How can an antibody cover nonpolar side chains when charged ones lie right beside them? Burying hydrocarbon is favorable, but stripping water from a charge is costly unless a partner compensates. That is the problem posed by this site on the general transcription and DNA repair factor IIH subunit TFB5 from Dothideomycetes.

Target sequence: MVKAIKGVLVKCDASIKSMLVQIDSQNNNDFIIEEMDEEHLLVKETKINELKSRLNSLMKSKLKEPESSDSE

Starting antibody Fv: VH: EVQLVQSGAEVKKPGASVKVSCKASGYTFTDGYMHWVRQAPGQGLEWIGYIDPEDGETTYARKFQGRVTMTADTSTSTVYMELSSLRSEDTAVYYCARSTIESDTGIDYWGQGTLVTVSS VL: DVQVTQSPSSLSASVGDRVTITCRSSQSMPEITWLPILSWYLHKPGKAPQLLIYENSKRASGVPDRFSGSGSGTDFTLTISSLQPEDFATYYCQQYLLLLITFGQGTKVEIK

Modelled complex:
Amino acid sequence: MVKAIKGVLVKCDASIKSMLVQIDSQNNNDFIIEEMDEEHLLVKETKINELKSRLNSLMKSKLKEPESSDSE
Amino acid sequence: EVQLVQSGAEVKKPGASVKVSCKASGYTFTDGYMHWVRQAPGQGLEWIGYIDPEDGETTYARKFQGRVTMTADTSTSTVYMELSSLRSEDTAVYYCARSTIESDTGIDYWGQGTLVTVSS
Amino acid sequence: DVQVTQSPSSLSASVGDRVTITCRSSQSMPEITWLPILSWYLHKPGKAPQLLIYENSKRASGVPDRFSGSGSGTDFTLTISSLQPEDFATYYCQQYLLLLITFGQGTKVEIK
């Protein structure tokens, strides 16, 4: 019997959702199963930790840009 | 009629291991997950982990990683849970329990429980 | 890691009372809420637990309609609309999130 692909429903504001969609599109759409509505996404359970790591990196980069960005 | 029949009560000394069996019937054995849950005297339910009988993949609660091993034998429709390095706080009733493909997170049928007593 | 907190730990009630038990998932990343899937169980001494509610609000087969589950985001509620004599038991929520299952600590419902 084939078991369904498991997803985790994620709630976040529009700016965070936009970042997640950006990460997904840059990675062959490997993370997001479905965009449900403006605040909800369904994410592959097996990809949660990688997606979190990439989001944290993206957020750190944006925080450095407004003042003195040397982004590393 | 789904049935999960567990092996009998065990008495063990600290440092030993225990292996509890759970024989399933009344459904297709590989069509869900088998969980193990325990309840120590005066305590609540504590999830130990689950096994997918189809491929033998396991997921264990962090507290039990390194001490628990779950296996499945599809030829006998039996799941085993082995807990090693036993301590007195491992004294509990141990349940096997299944979830189905339609609700992987709903544990709908439970075994009768197996009392494991760890005492010196 | 995520945790689930169940309240109250015990309560006393009479037959016919409306009883409400809550569970709350706590999570470490405030910008994102990972939405758990919750189940509720009834447990009496000497018996195996009984599934009452799965997938947040769906009643399991044979469970009377006085039991209802509701929830939004990370906060969930089991309601017993009119308590019956057979409902005096300990109730547990069970969270599924991030491939892990966690039980609440339980709510003992005792006769007043």

Every structure here is a model, and every effect on binding is predicted from those models, not measured. Binder residues are marked HC (heavy chain) or LC (light chain), and unmarked residues belong to the target. Numbering is sequential along each chain. Each round is compared with the reference, the best design so far, which is initially the starting Fv.

Round 1. The starting Fv has no reliably modelled position on the target, so the contacts of HC Tyr33 in CDR-H1 are unknown. What does HC Tyr33Leu do?

Result: The variant ranks worse. It cannot be placed reliably either, so no contacts explain the difference.

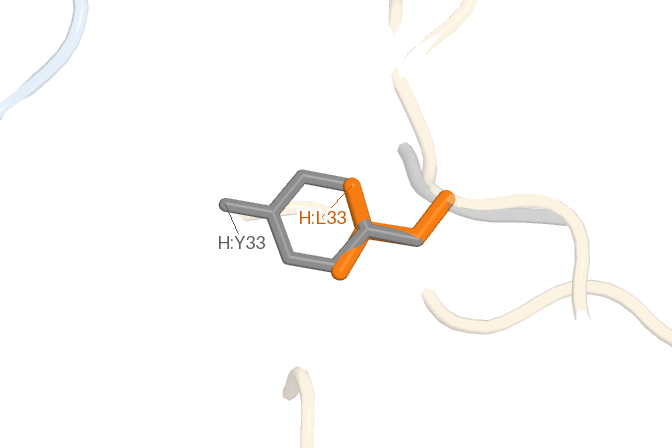
HC Tyr33Leu is overlaid with the old side chain gray and the new one orange; target residues, blue in close-ups, are too distant to appear. Here and below, any dashes link polar atoms that lie close in one sampled model; a bond that most other predictions lack is treated as absent in the text.

Round 2. LC Glu31 in CDR-L1 and LC Leu99 in CDR-L3 likewise have no known partners. How do LC Glu31Tyr and LC Leu99Ser fare together?

Result: Predicted affinity increases, and both substitutions enter the reference. In a now well-defined pose, LC Tyr31 rests against the helical residues Ile16, Leu55 and Met59, while LC Ser99 hydrogen-bonds to Glu45 through both backbone and side chain. Each plausibly suits its surroundings better, but their contributions cannot be separated.

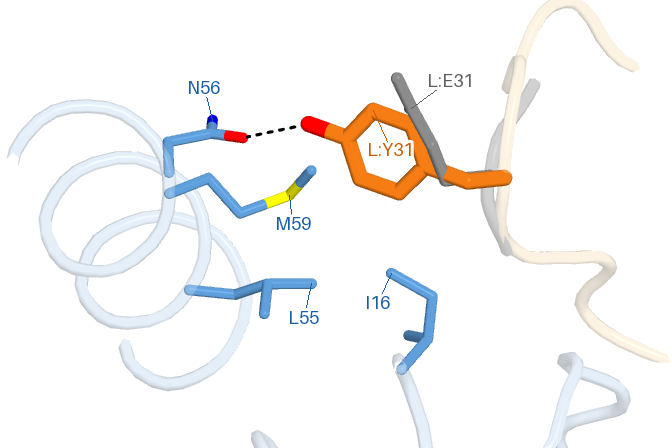
LC Glu31Tyr is shown with Ile16, Leu55, Asn56 and Met59.

Round 3. HC Gly32 in CDR-H1 grazes Lys3. LC Leu35 in CDR-L1 shares a backbone hydrogen bond with Leu9 and lies against Leu9 and Lys11. What follows from HC Gly32Tyr with LC Leu35Pro?

Result: The design ranks far worse and loses its defined pose. Proline lacks an amide hydrogen and restricts the backbone, so it may disrupt pairing with the target strand. The added bulk at HC 32 could also contribute.

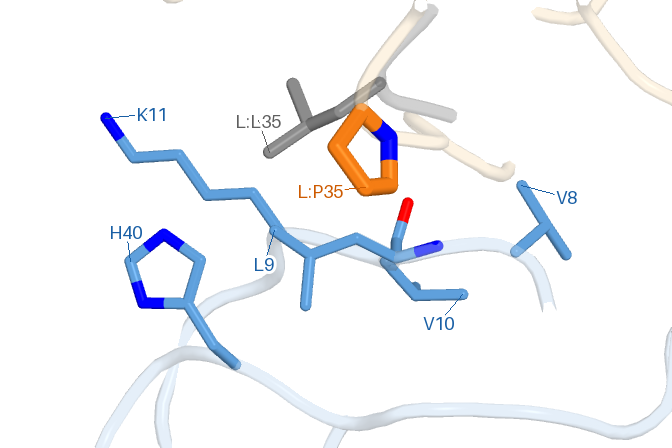
LC Leu35Pro is superimposed on the reference pose beside Val8, Leu9, Val10, Lys11 and His40.

Round 4. HC Pro53 in CDR-H2 has no consistent partner, while LC Met29 in CDR-L1 leans on Lys52. Where do HC Pro53Gln and LC Met29Tyr leave the design?

Result: It ranks about the same, and the reference stands. The pose differs, with LC Tyr29 just reaching Asp13 and HC Gln53 still unengaged, so the tie says little about either side chain.

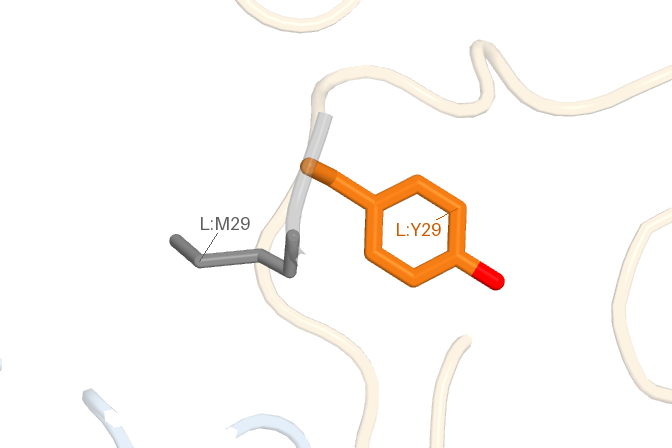
LC Met29Tyr is shown in an overlay, with no target residue near enough to draw.

Round 5. In the reference, LC Met29 lies against Lys52 on a target helix. What is the effect of LC Met29Asp alone?

Result: The variant ranks better and becomes the reference. LC Asp29 forms a salt bridge with Lys52, which methionine cannot offer. This charge pairing probably outweighs the loss of packing between LC Tyr96 and Glu45.

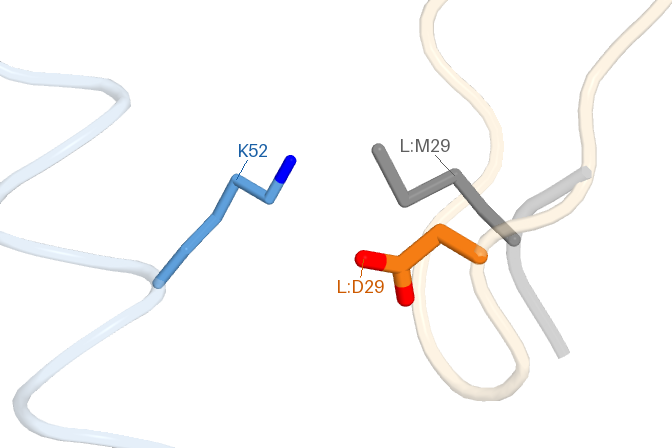
LC Met29Asp is shown beside Lys52.

Round 6. LC Tyr31 covers Ile16, Leu55 and Met59, and LC Leu97 in CDR-L3 brushes Val8. How does LC Tyr31Val with LC Leu97Val compare?

Result: Predicted affinity decreases. LC Val31 keeps Ile16 and Met59 but misses Leu55, and LC Val97 makes no lasting contact. LC Ile32 also loses Val10, and LC Leu98 loses Val8. The shorter side chains seem to loosen the nonpolar packing, though neither is tested alone.

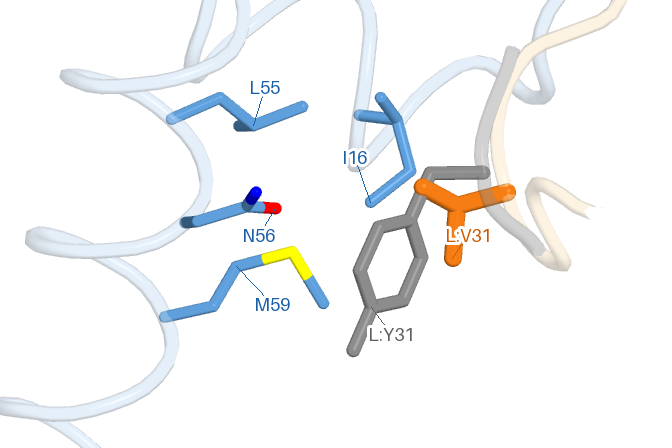
LC Tyr31Val appears with Ile16, Leu55, Asn56 and Met59.

Round 7. Starting again from LC Tyr31 against Ile16, Leu55 and Met59, what happens with LC Tyr31Gln?

Result: This design ranks worse. Like valine, LC Gln31 reaches Ile16 and Met59 but not Leu55. Because the substitution stands alone, it suggests that a broad ring covers this patch better than a flexible polar amide.

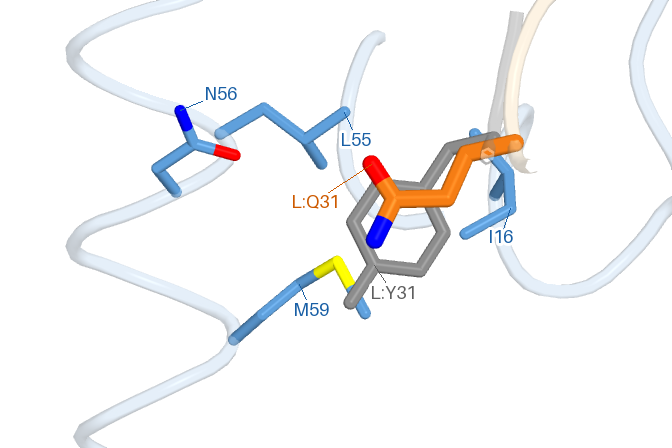
LC Tyr31Gln is drawn among Ile16, Leu55, Asn56 and Met59.

Round 8. HC Asp104 in CDR-H3 has no regular target contact, and LC Tyr96 in CDR-L3 skims Lys6 and Glu45. What comes of HC Asp104Glu plus LC Tyr96Lys?

Result: Predicted affinity is essentially unchanged, and neither is kept. HC Glu104 forms a salt bridge with Lys6 but sits near Glu45, while LC Lys96 bridges to Glu45 but sits near Lys6. LC Thr33 gains packing against Lys11, yet LC Ser99 loses its hydrogen bonds to Glu45 and LC Leu98 loses Val8. Repulsion and lost contacts may cancel the gains.

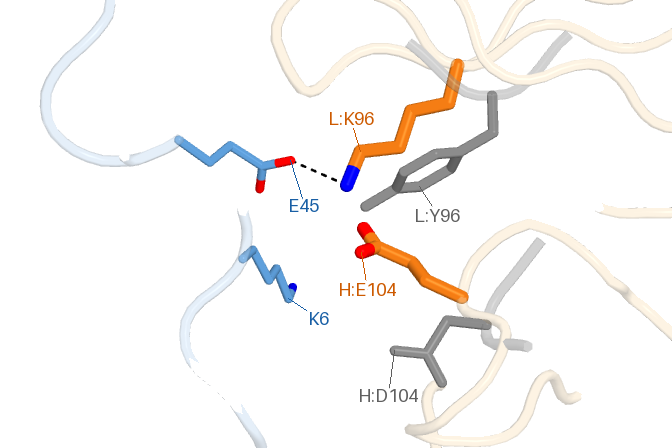
LC Tyr96Lys and HC Asp104Glu are shown with Lys6 and Glu45.

Round 9. HC Tyr33 lies against Lys6 and hydrogen-bonds to it, while LC Ile32 in CDR-L1 contacts Val10, Leu20 and Leu55. How do HC Tyr33Thr and LC Ile32Arg affect the ranking?

Result: The pair ranks worse. Neither new residue engages the target consistently, and the pose shifts. HC Asp52 pairs with Lys6 as HC Tyr50 loses its hydrogen bond there, and LC Thr33 takes over Ile16 and Leu55 from LC Tyr31. Arginine probably suits the nonpolar surface poorly, and threonine may be too short to reach Lys6.

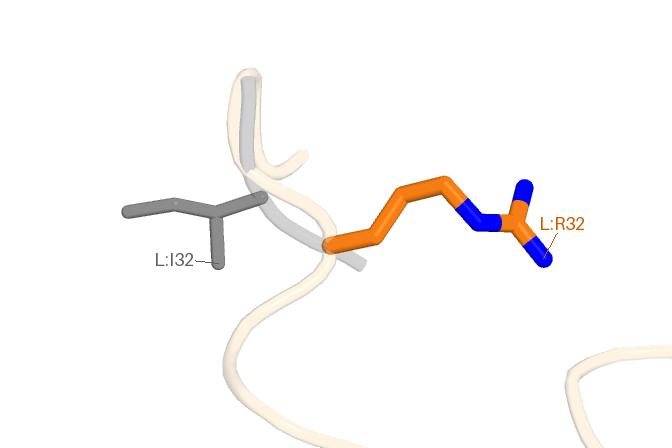
LC Ile32Arg is shown in an overlay, with no target residue within drawing range.

Round 10. HC Tyr50 in CDR-H2 hydrogen-bonds to Lys6, and LC Trp34 in CDR-L1 spans Val8, Val10, Ile48 and Lys52. What do HC Tyr50Trp and LC Trp34Leu do?

Result: Predicted affinity increases greatly, and both are carried forward. HC Trp50 only grazes Lys6, while LC Leu34 retains Val8 and Ile48. LC Ile32 gains Cys12 and Lys52, and LC Leu98 trades Ile48 for Glu45. The smaller leucine may let CDR-L1 settle more snugly, but the contacts do not fully explain so large a gain, and neither substitution can take sole credit.

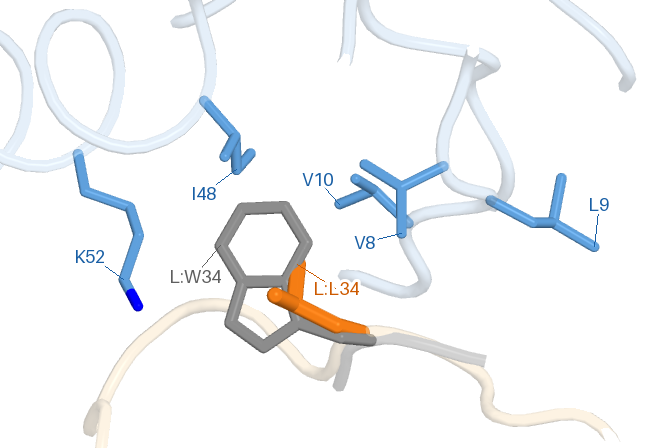
LC Trp34Leu appears with Val8, Leu9, Val10, Ile48 and Lys52.

Round 11. LC Ile32 now sits against Val10, Cys12 and Lys52, and LC Leu98 in CDR-L3 against Val8 and Glu45. How does the design respond to LC Ile32Asp with LC Leu98Ile?

Result: It ranks far worse, and no dependable pose emerges. Burying a carboxylate among largely nonpolar neighbors is a likely cause, although the altered branching at LC 98 may matter too.

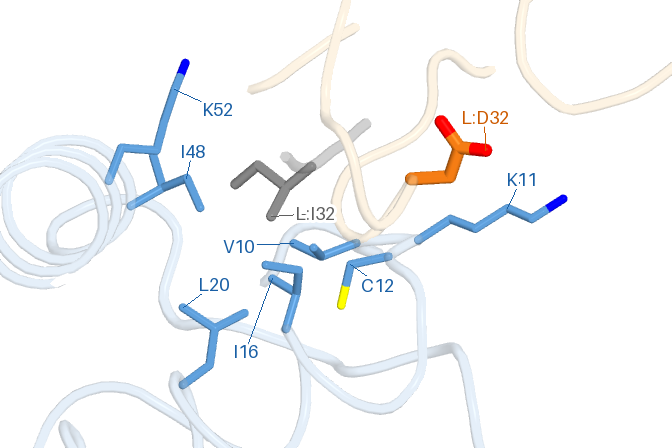
LC Ile32Asp is superimposed on the reference pose near Val10, Cys12, Ile16, Leu20, Ile48 and Lys52.

Round 12. HC Glu54 in CDR-H2 makes glancing contact with Met1. What does the charge reversal HC Glu54Lys bring?

Result: The ranking hardly moves, so the reference stays. HC Lys54 finds no steady partner, although LC Ser99 gains a hydrogen bond to Lys6. HC 54 probably lies too far out for its charge to matter much.

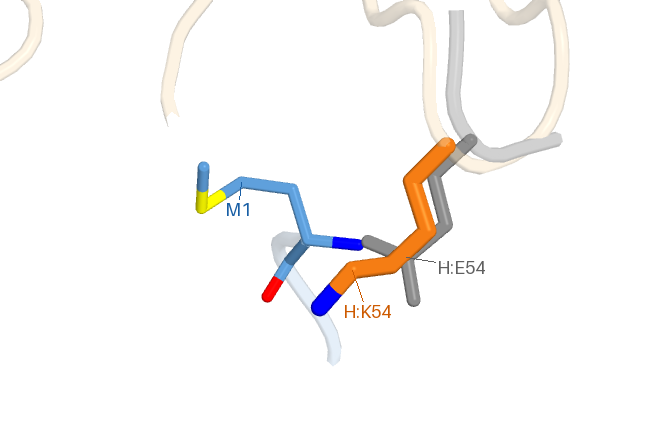
HC Glu54Lys is shown with Met1.

Round 13. LC Leu98 rests against Val8 and Glu45. How does LC Leu98Asn fare?

Result: Predicted affinity decreases. LC Asn98 only brushes Val8, Glu45 and Ile48. Asparagine is close to leucine in size but polar, so weaker nonpolar packing likely costs more than a new hydrogen bond from LC Tyr96 to Glu45 returns.

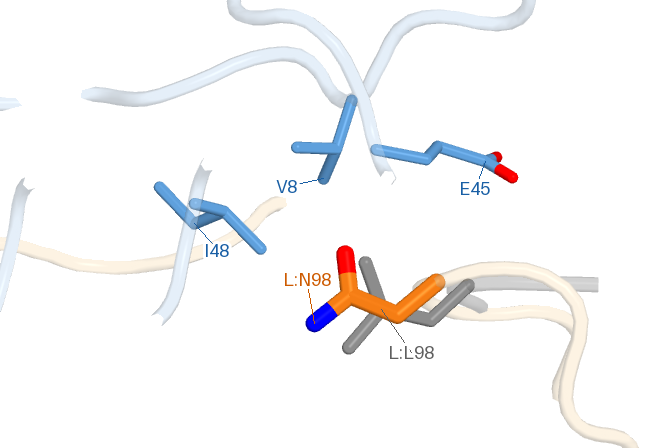
LC Leu98Asn is drawn with Val8, Glu45 and Ile48.

Round 14. LC Leu34 contacts Val8 and Ile48, while LC Leu35 pairs with the Leu9 backbone and lies against Leu9 and Lys11. What follows from LC Leu34Tyr and LC Leu35Glu?

Result: The variant ranks worse despite added contacts. Both positions keep their partners, LC Tyr34 adds Val10 and a hydrogen bond to Lys52, and LC Glu35 hydrogen-bonds to His40. The LC Asp29 salt bridge to Lys52, absent from the current reference, returns, while LC Leu98 loses Glu45. These contacts do not explain the decline, though the cost of dehydrating polar groups might.

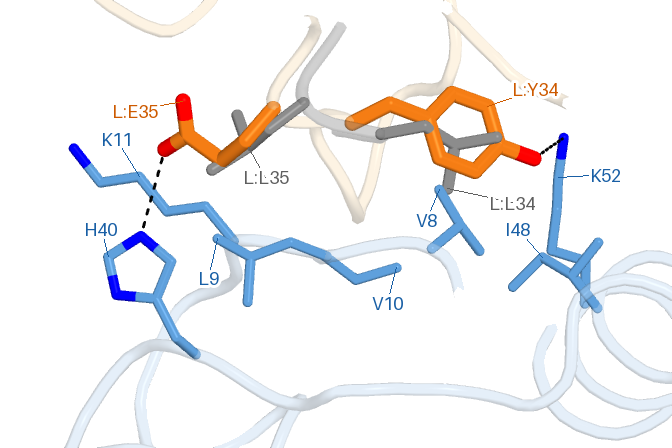
LC Leu34Tyr and LC Leu35Glu appear with Val8, Leu9, Val10, Lys11, His40, Ile48 and Lys52.

Round 15. LC Tyr31 lies across Ile16, Leu55 and Met59, and LC Leu98 meets Val8 and Glu45. Where does LC Tyr31Phe with LC Leu98Phe rank?

Result: It ranks far worse. LC Phe31 keeps the same partners, whereas LC Phe98 retains Glu45 but exchanges Val8 for Ile48. A ring may fit poorly at LC 98, but loss of the LC 31 hydroxyl cannot be excluded, and the modest contact changes leave the size of the drop unexplained.

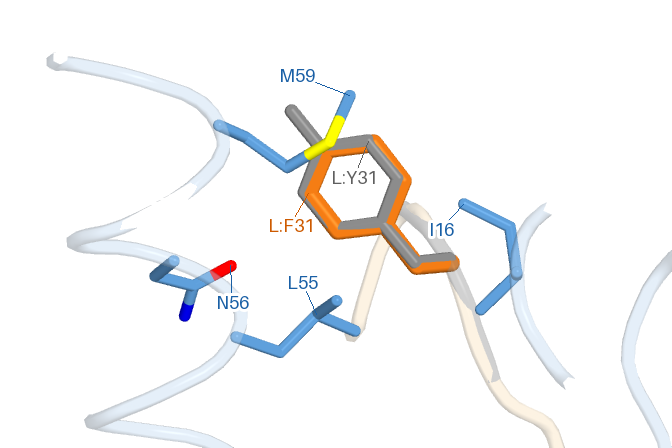
LC Tyr31Phe is shown among Ile16, Leu55, Asn56 and Met59.

Round 16. HC Tyr33 now only skims Lys3 and Lys6, and LC Thr33 in CDR-L1 shares a backbone hydrogen bond with Lys11. What is the effect of HC Tyr33Trp plus LC Thr33Asp?

Result: Predicted affinity stays about level, and neither is adopted. HC Trp33 grazes Lys6, LC Asp33 keeps the backbone bond, and LC Leu34 loses Val8. A contact made through the backbone plausibly tolerates this change of side chain.

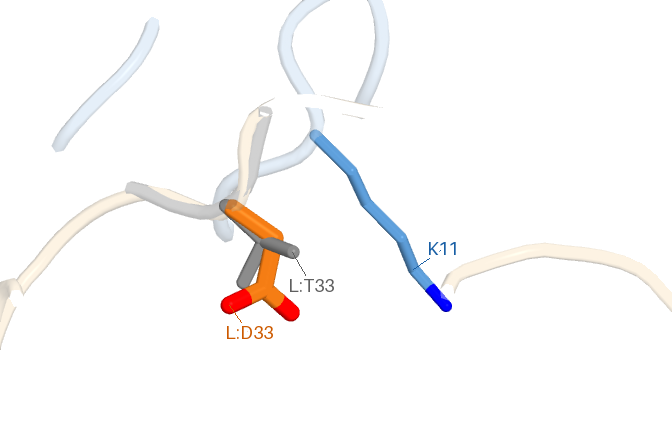
LC Thr33Asp is shown beside Lys11.

The best design overall is the reference from round 10, which ranks far better than the start and has a confidently modelled interface. It carries HC Tyr50Trp, LC Met29Asp, LC Glu31Tyr, LC Trp34Leu and LC Leu99Ser.

Final sequence: VH: EVQLVQSGAEVKKPGASVKVSCKASGYTFTDGYMHWVRQAPGQGLEWIGWIDPEDGETTYARKFQGRVTMTADTSTSTVYMELSSLRSEDTAVYYCARSTIESDTGIDYWGQGTLVTVSS VL: DVQVTQSPSSLSASVGDRVTITCRSSQSDPYITLLPILSWYLHKPGKAPQLLIYENSKRASGVPDRFSGSGSGTDFTLTISSLQPEDFATYYCQQYLLSLITFGQGTKVEIK

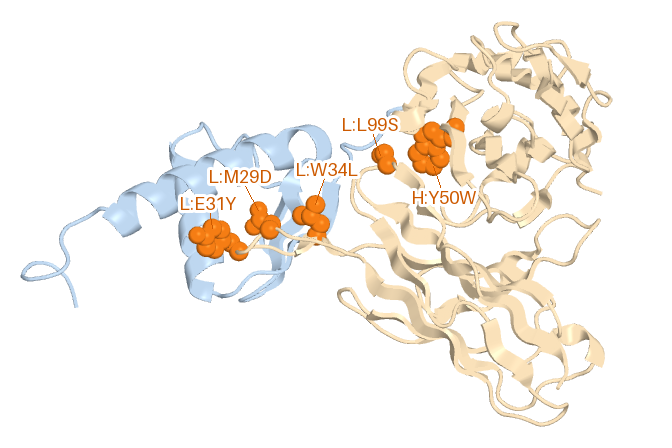
The whole final complex shows the target in pale blue, the binder in pale orange and the side chains that differ from the start as orange spheres.

The predictions favor an interface carried mainly by CDR-L1. The backbones of LC 33 and LC 35 pair with the target strand at Lys11 and Leu9. Around them, tyrosine at LC 31 covers Ile16, Leu55 and Met59, isoleucine at LC 32 meets Val10 and Cys12, and leucine at LC 34 meets Val8 and Ile48. Leucine at LC 35 lies along the strand, and another at LC 98 extends the packing around Val8.

At the charged margins, the models favor aspartate at LC 29 near Lys52, although its salt bridge comes and goes, and serine at LC 99 to hydrogen-bond with Glu45. HC Asp52, HC Asp55 and HC Glu57 form salt bridges with Lys3, but no round tests them.

The predictions argue most directly against polar amides at LC 31 and LC 98. Paired substitutions also caution against charge at LC 32, proline at LC 35, a small residue at LC 31 and a ring at LC 98. Extra contacts alone do not ensure higher predicted affinity, particularly when a new salt bridge places its charge beside a like one.